User: How can a minibinder grip a site where aromatic and aliphatic side chains lie among loops carrying both kinds of charge? The target is a DUF2690 domain-containing protein from Kribbella.

Target: MIRRIAALALATALIPAPAGAKVAVTQACSEAVPAVRTVPLTANRTGEVWGRIELRRDTCHQYWAYLKLNSPIITGGTRATAVLAYWEEGLQQPGLTCNSPGGNGYITRNQTSCRTPKLPWTFVDGFMATGHYDVQLEGGSAWYAVAKGQTKKAPGRI

Starting binder: MSEEEKELFKEFTKKLKDPKLKKIVKNLFSMMKDMSPSQKIPLLFVVKDYVKKNADKYSEEDYKLMEEFLEKLLEVVKKRKKEEQ

Computed backbone of the complex, before any changes:
Amino acid sequence: MIRRIAALALATALIPAPAGAKVAVTQACSEAVPAVRTVPLTANRTGEVWGRIELRRDTCHQYWAYLKLNSPIITGGTRATAVLAYWEEGLQQPGLTCNSPGGNGYITRNQTSCRTPKLPWTFVDGFMATGHYDVQLEGGSAWYAVAKGQTKKAPGRI
Amino acid sequence: MSEEEKELFKEFTKKLKDPKLKKIVKNLFSMMKDMSPSQKIPLLFVVKDYVKKNADKYSEEDYKLMEEFLEKLLEVVKKRKKEEQ
């Protein structure tokens, strides 16, 4: 190899413009700690804390929402999820949920946590993580929140 | 689930006639048997609000029975929550 490229070619640490060609060096993105924001998931009417909602990010400035319950769900007809709410050009976009493609699904039986897909911060005005714990009263499709919470909005990068 | 809760379910399941309300009561029983008192309280308020919002779909007699049931059940659950502390 020529200079280290250093004198380039391999593969390895190539190039700030990874559009290239032969090998873009993909830097691993790791979760940044602490979370950008953390708030409790609180039961309606009682205020009891049932878990926490976090707005998280990684070292590549991707953001997601995470919900962790204090105890696993064991009851049928119950579920919980997180939502990554975000704004572009002042307008709230459809949120991403734990059940969106790239998330790991609703919290259901014997589970305690879920996460939404990641979203890069560029061209985002702000992010908010929300969460809710829901029950289904009839055998139908409607779900009703019995606990919820949301973070304050955190800035993105315009 | 406490004996007081079970007795309320038994009593009001017999009294209610509307199959839609009977189904709600059955589903409520199934959910509450696995819940702590603190989990039951927000659930019961959600059911109360749902029944009130849909009051026009029930007979006056069954609506009153359902309201009485939910209020008594909520009182028992609140009592149990205090006893846990």
């Amino acid at each position: 190899m020529i200079r280290r490229i250093a004198a380039l070619a391999l593969a390895t640490a190539l190039i700030p413009a990874p559009a290239g060609a032969k090998v873009a060096v993909t830097q691993a993105c790791s979760e940044a700690v602490p979370a950008v924001r953390t708030v409790p998931l609180t039961a309606n009417r009682t205020g009891e804390v049932w878990g926490r909602i976090e707005l998280r990010r990684d070292t590549c400035h991707q953001y997601w929402a995470y919900l962790k319950l204090n105890s696993p769900i064991i009851t049928g007809g119950t579920r919980a999820t997180a939502v990554l709410a975000y704004w572009e050009e002042g307008l709230q976009q459809p949120g991403l949920t734990c059940n969106s493609p790239g998330g790991n699904g609703y919290i259901t039986r014997n589970q305690t946590s879920c996460r939404t897909p990641k979203l890069p911060w560029t061209f985002v005005d702000g992010f908010m993580a929300t969460g809710h714990y829901d029950v289904q009263l009839e055998g139908g499709s409607a779900w009703y929140a019995v606990a919820k919470g949301q973070t304050k909005k955190a800035p993105g990068r315009i | 689930m406490s004996e007081e809760e079970k007795e309320l379910f038994k009593e009001f399941t017999k009294k209610l006639k509307d199959p839609k309300l009977k189904k709600i009561v059955k589903n409520l029983f199934s959910m509450m048997k696995d819940m702590s008192p603190s989990q039951k309280i927000p659930l019961l308020f959600v059911v109360k609000d749902y029944v009130k919002k849909n009051a026009d779909k029930y007979s006056e007699e069954d609506y009153k029975l359902m309201e009485e049931f939910l209020e008594k059940l909520l009182e028992v659950v609140k009592k149990r929550k205090k006893e846990e502390q």

Expert: It has to cover nonpolar surface while leaving polar groups a partner or access to water. Every structure and binding outcome here is a computed prediction, not a measurement.

User: The first variant puts alanine in place of Met31, leucine in place of Met35, and glycine in place of both Val46 and Asp49. On the target, Met31 touches Thr75 and Val135; Met35 grazes Thr75 and Thr78; Val46 meets Leu137, Tyr144 and Val146; and Asp49 pairs with Arg45. What happens?

Expert: The calculation strongly disfavors it and finds no reliable pose. Lost nonpolar contact and a helix loosened by glycines may both contribute.

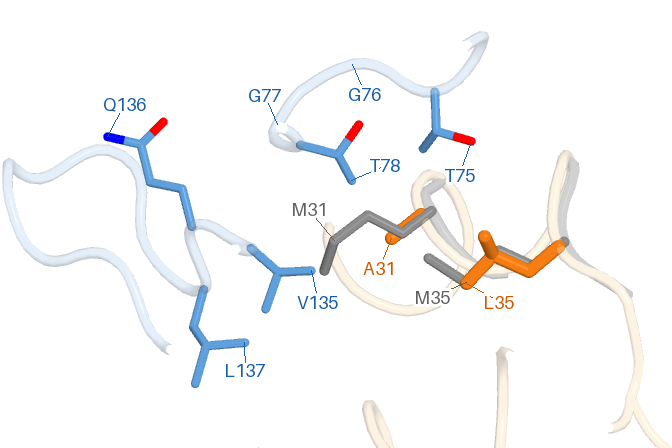
Alanine in place of Met31 and leucine in place of Met35, overlaid on the earlier pose near target Thr75 and Val135, with old side chains gray, new ones orange and target residues blue. In every panel, a dashed line is a polar contact in that particular model; the discussion ignores those that don't recur across predictions.

User: What about histidine in place of Lys23, which grazes target Gly139, and leucine in place of Phe45, which lies against target Arg45?

Expert: Predicted binding is weaker. His23 meets target Glu138 and Leu45 keeps the arginine contact, but binder Val46 loses target Leu137 and Tyr144, perhaps explaining the decline.

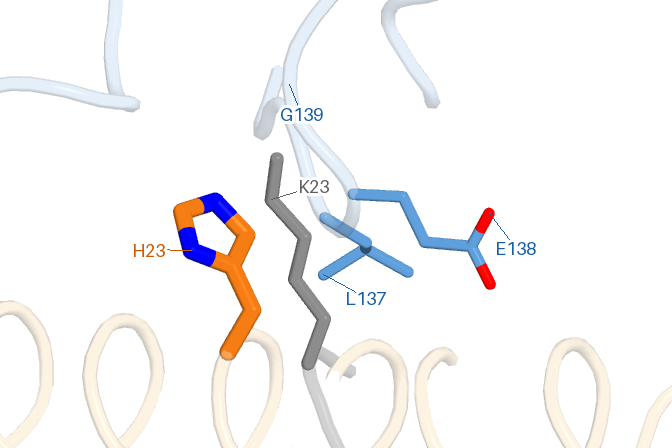
Histidine in place of Lys23, near target Glu138 and Gly139.

User: And leucine in place of Phe45 with phenylalanine in place of Pro42, which rests on target Trp50 and Val146?

Expert: This underperforms badly in silico, with no dependable placement. The ring may be too bulky for the proline's niche.

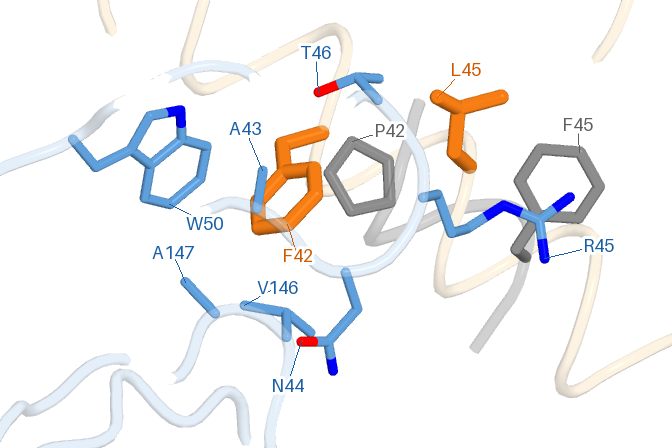
Phenylalanine in place of Pro42 and leucine in place of Phe45, near target Trp50 and Arg45.

User: Next come glutamate in place of Asp34 and lysine in place of Gln39. The originals touch target Ile74 and Trp50, respectively.

Expert: The pair is favored by the calculation and becomes the incumbent, the design that subsequent changes build on. Glu34 forms a salt bridge with target Arg109, Lys39 stays against the tryptophan, and binder Pro42 gains target Thr46. Glutamate's longer reach plausibly helps, though neither change is isolated.

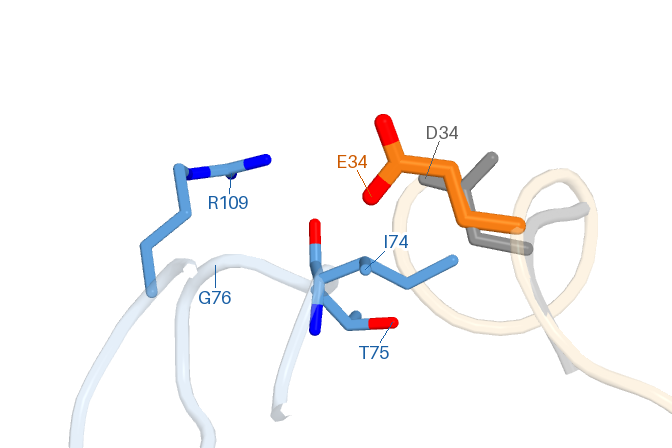
Glutamate in place of Asp34, near target Ile74 and Arg109.

User: How about arginine in place of Lys20, which has no steady contact, and valine in place of Pro42, now against target Ala43, Thr46 and Trp50?

Expert: That is computed to be unfavorable. Arg20 brushes target Glu138, and Val42 keeps proline's partners and adds target Val146, but binder Ile41 loses target Thr46. The branched side chain may shift helix 3.

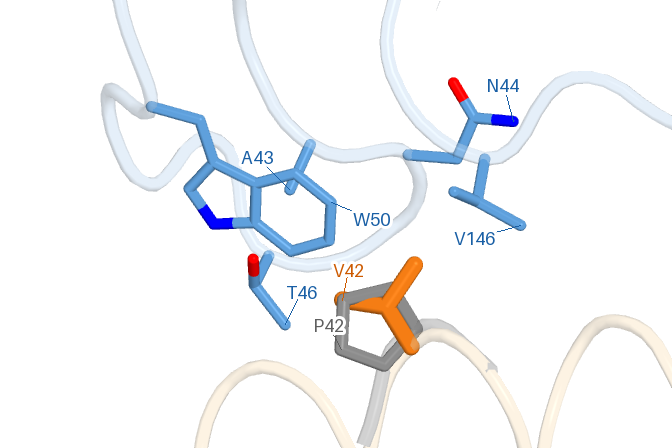
Valine in place of Pro42, near target Thr46, Trp50 and Val146.

User: Consider arginine in place of Glu34, lysine in place of Pro42, tyrosine in place of Leu43 and glutamine in place of Asp49. Their target partners include Arg109, Trp50, Val135 and Arg45, respectively.

Expert: Predicted binding is much weaker, and no convincing complex emerges. Removing salt bridges while crowding a charge into a largely nonpolar patch is a likely cause.

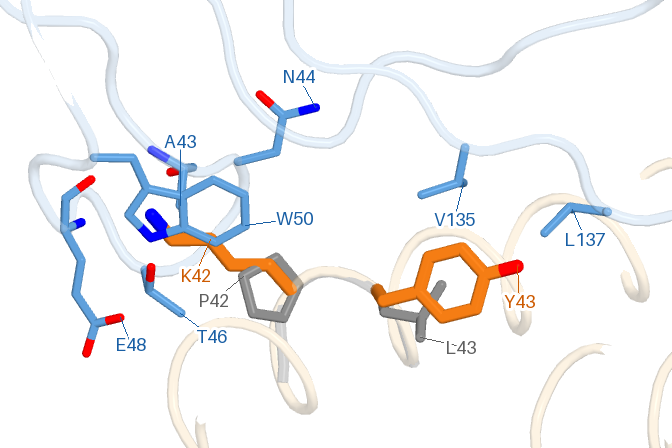
Lysine in place of Pro42 and tyrosine in place of Leu43, overlaid on the earlier pose near target Trp50 and Val135.

User: What of serine in place of Met31, still against target Thr75 and Val135, and phenylalanine in place of Tyr50? That tyrosine contacts target Leu137 and Tyr144 and hydrogen-bonds to target Glu138.

Expert: The variant is heavily disfavored by the calculation. Ser31 only skims target Thr75 and Gly76, while Phe50 keeps the packing without the hydrogen bond. Salt bridges from binder Glu34 and Lys81 to target Arg109 and Glu48 also vanish. Either change could be responsible.

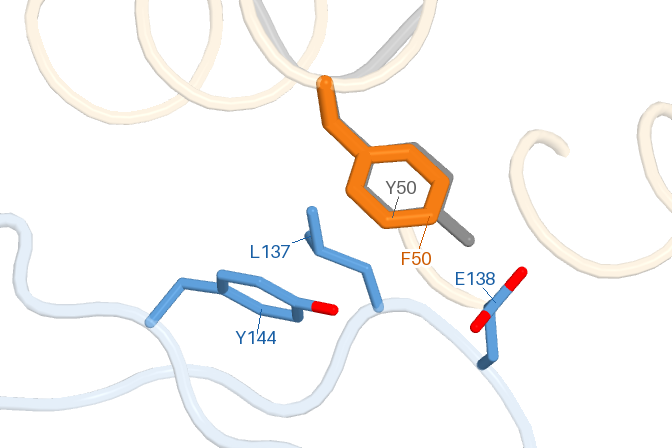
Phenylalanine in place of Tyr50, near target Leu137, Glu138 and Tyr144.

User: And glycine in place of Lys39 with methionine in place of Phe45, where the originals lie on target Trp50 and Arg45?

Expert: It greatly underperforms in silico, leaving the pose uncertain. Glycine may uncover the tryptophan and destabilize helix 3, but methionine's share is unknown.

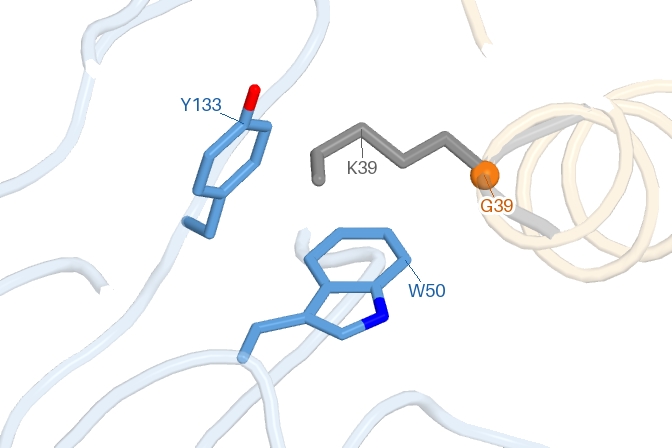
Glycine in place of Lys39, overlaid on the earlier pose near target Trp50 and Tyr133.

User: Take arginine in place of Lys23, now hydrogen-bonded to the backbone of target Glu138, and alanine in place of Val47, which grazes target Leu137.

Expert: Predicted binding is stronger, and both changes carry forward. Ala47 settles against that leucine, while Arg23 has no steady partner; binder Met31 loses target Val135 and binder Pro42 loses target Thr46. Alanine may allow a closer approach, but these contacts do not clearly explain the gain.

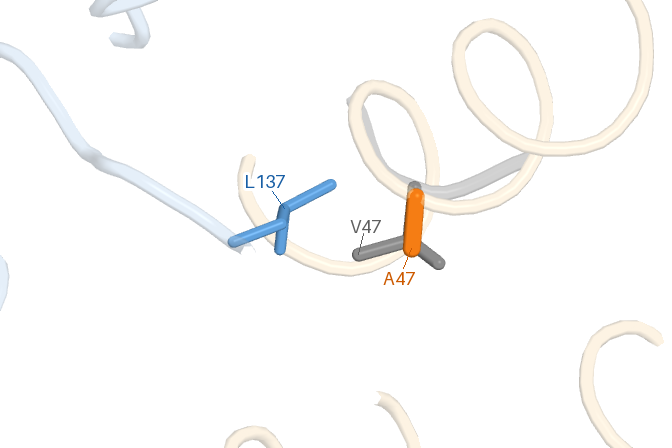
Alanine in place of Val47, near target Leu137.

User: What about arginine in place of both Glu7 and Lys20, neither in steady contact?

Expert: Predicted binding is essentially unchanged, so the incumbent stays. Arg7 finds no partner and Arg20 merely brushes target Glu138, suggesting both are peripheral.

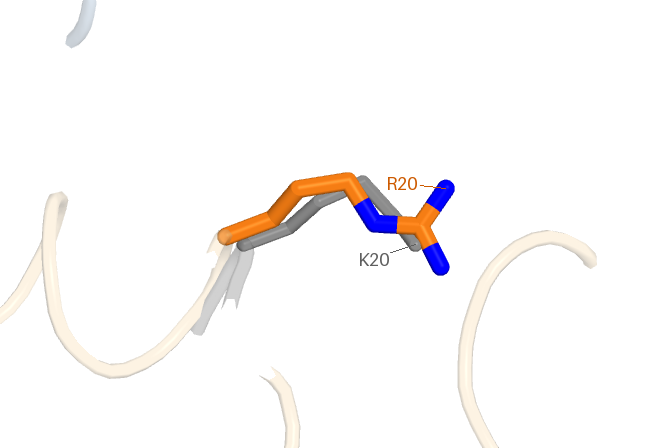
Arginine in place of Lys20, with no target residue close enough to draw.

User: And arginine in place of Glu34 with valine in place of Phe45? The glutamate now touches target Ile74 and hydrogen-bonds to target Thr75; the phenylalanine still meets target Arg45.

Expert: This is computed to be highly unfavorable. The isoleucine and arginine contacts persist, but the hydrogen bond goes, and binder Met31 also loses that threonine. Charge reversal near target Arg109 and loss of the ring may both matter.

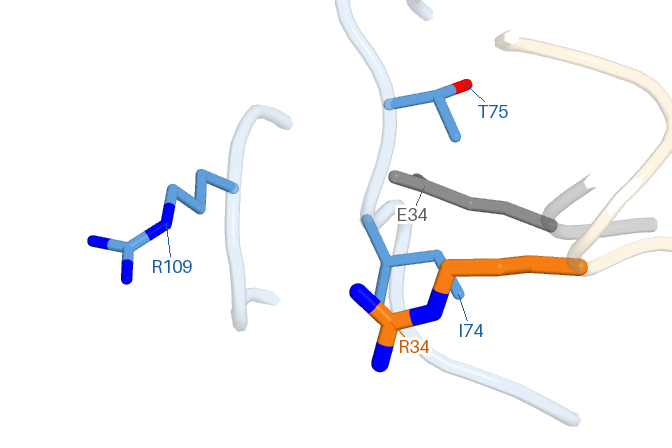
Arginine in place of Glu34, near target Ile74, Thr75 and Arg109.

User: At the same positions, what about lysine in place of Glu34 and glutamine in place of Phe45?

Expert: Predicted binding is again far weaker. Lys34 touches target Ile74 but sits near positive target Arg109, suggesting repulsion. Gln45 retains target Arg45, binder Lys39 gains target Tyr133, and binder Ser38 loses its hydrogen bond to target Glu48.

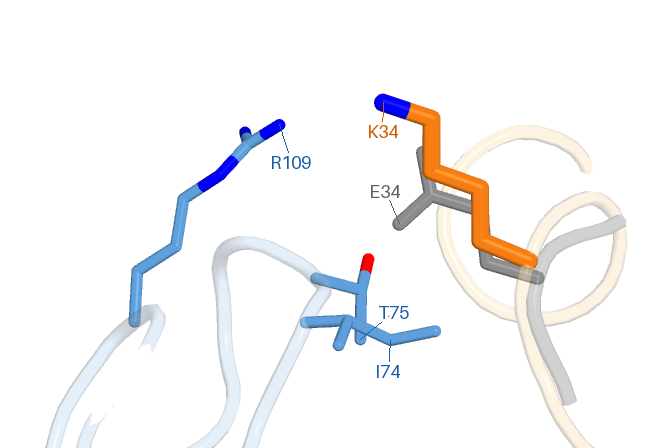
Lysine in place of Glu34, near target Ile74 and Arg109.

User: Another variant has lysine in place of Glu11, tyrosine in place of Phe45, arginine in place of Asn54 and alanine in place of Lys82. Only Phe45 has a steady partner, target Arg45.

Expert: It outperforms the incumbent in silico and replaces it. Tyr45 stays on that arginine, Arg54 hydrogen-bonds to target Tyr144, and Lys11 and Ala82 make no lasting contact. The new bond may help, though credit cannot be assigned to one change.

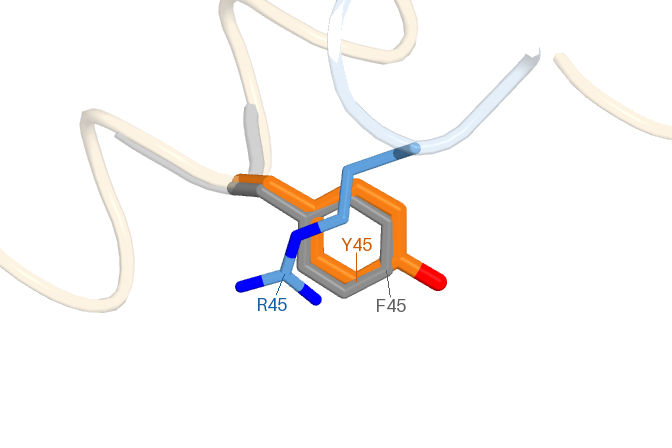
Tyrosine in place of Phe45, near target Arg45.

User: Consider lysine in place of Glu7, leucine in place of Met31, glutamine in place of Lys39 and serine in place of Val46. On the target, Glu7 has no steady partner, Met31 touches Thr75, Lys39 touches Trp50, and Val46 meets Val135, Tyr144 and Val146.

Expert: The calculation sharply disfavors it, yielding no trustworthy pose. Polar serine probably suits that nonpolar cluster poorly, though the other changes may contribute.

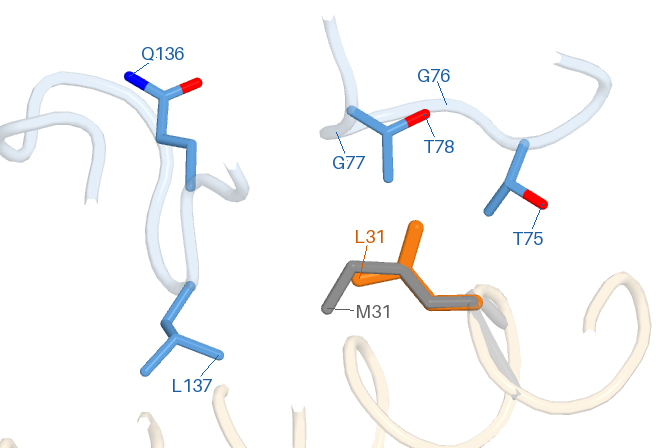
Leucine in place of Met31, overlaid on the earlier pose near target Thr75.

User: What about isoleucine in place of Arg23, leucine in place of Ile24, phenylalanine in place of Met31 and tryptophan in place of Ala47? Arg23 now forms a salt bridge with target Glu138, which Ile24 also touches; Met31 and Ala47 meet target Thr75 and Leu137.

Expert: It underperforms by a wide margin in silico. Phe31 spreads across target Thr75, Gly77, Val135 and Gln136, and Trp47 keeps target Leu137, but Ile23 loses the bridge and Leu24 makes only glancing contact. Binder Val46 trades target Val135 for Leu137, while binder Glu34 and Tyr50 lose packing against target Ile74 and Glu138. Added bulk may displace the surrounding interface.

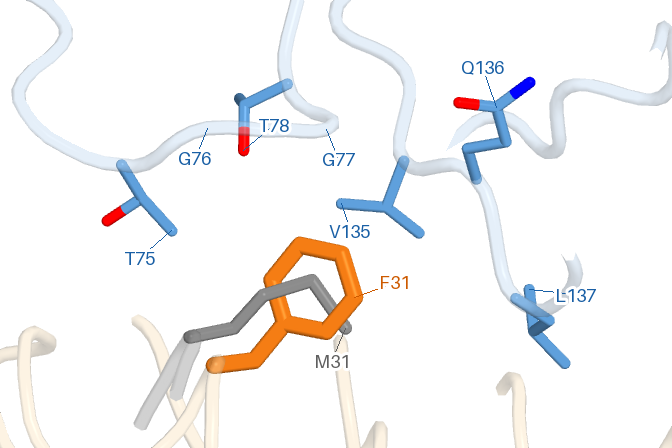
Phenylalanine in place of Met31, near target Thr75, Gly77, Val135 and Gln136.

User: Which design is best overall?

Expert: The incumbent carrying Lys11, Arg23, Glu34, Lys39, Tyr45, Ala47, Arg54 and Ala82. Its interface is confidently modelled, and its predicted binding is far stronger than the starting design's.

Final binder: MSEEEKELFKKFTKKLKDPKLKRIVKNLFSMMKEMSPSKKIPLLYVAKDYVKKRADKYSEEDYKLMEEFLEKLLEVVKKRKAEEQ

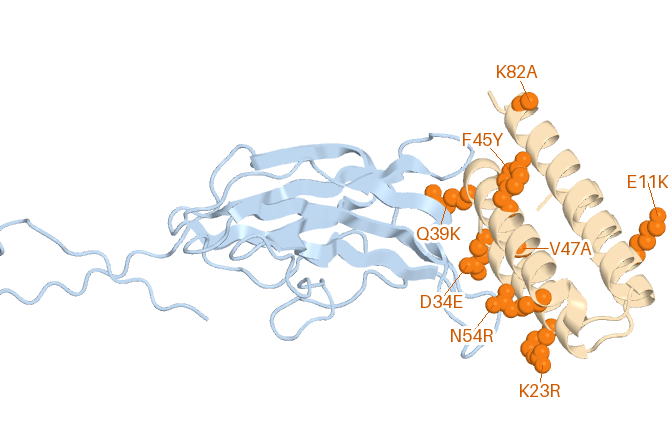
The final complex, with the target pale blue, the binder pale orange and side chains that differ from the start as orange spheres.

User: So what does this target want?

Expert: The predictions favor compact nonpolar residues along binder helix 3: Pro42 against target Trp50 and Val146, Leu43 and Val46 around target Val135, and Ala47 against target Leu137. Around these, they favor aromatic Tyr45 on target Arg45, Tyr50 bonding to target Glu138, Lys39 on target Trp50 and flexible Met31 on target Thr75.

The favored design also pairs binder Glu34, Arg23 and Lys81 with target Arg109, Glu138 and Glu48, respectively. Binder Asn27, Ser38 and Arg54 hydrogen-bond to the target's Leu137 backbone, Glu48 and Tyr144.

Every variant combines changes, so single-position lessons remain inferences. Still, the predictions argue against positive charge at binder position 34, replacing Pro42 or Met31, glycine in the contact helix, a polar residue at 46 and a bulky one at 47.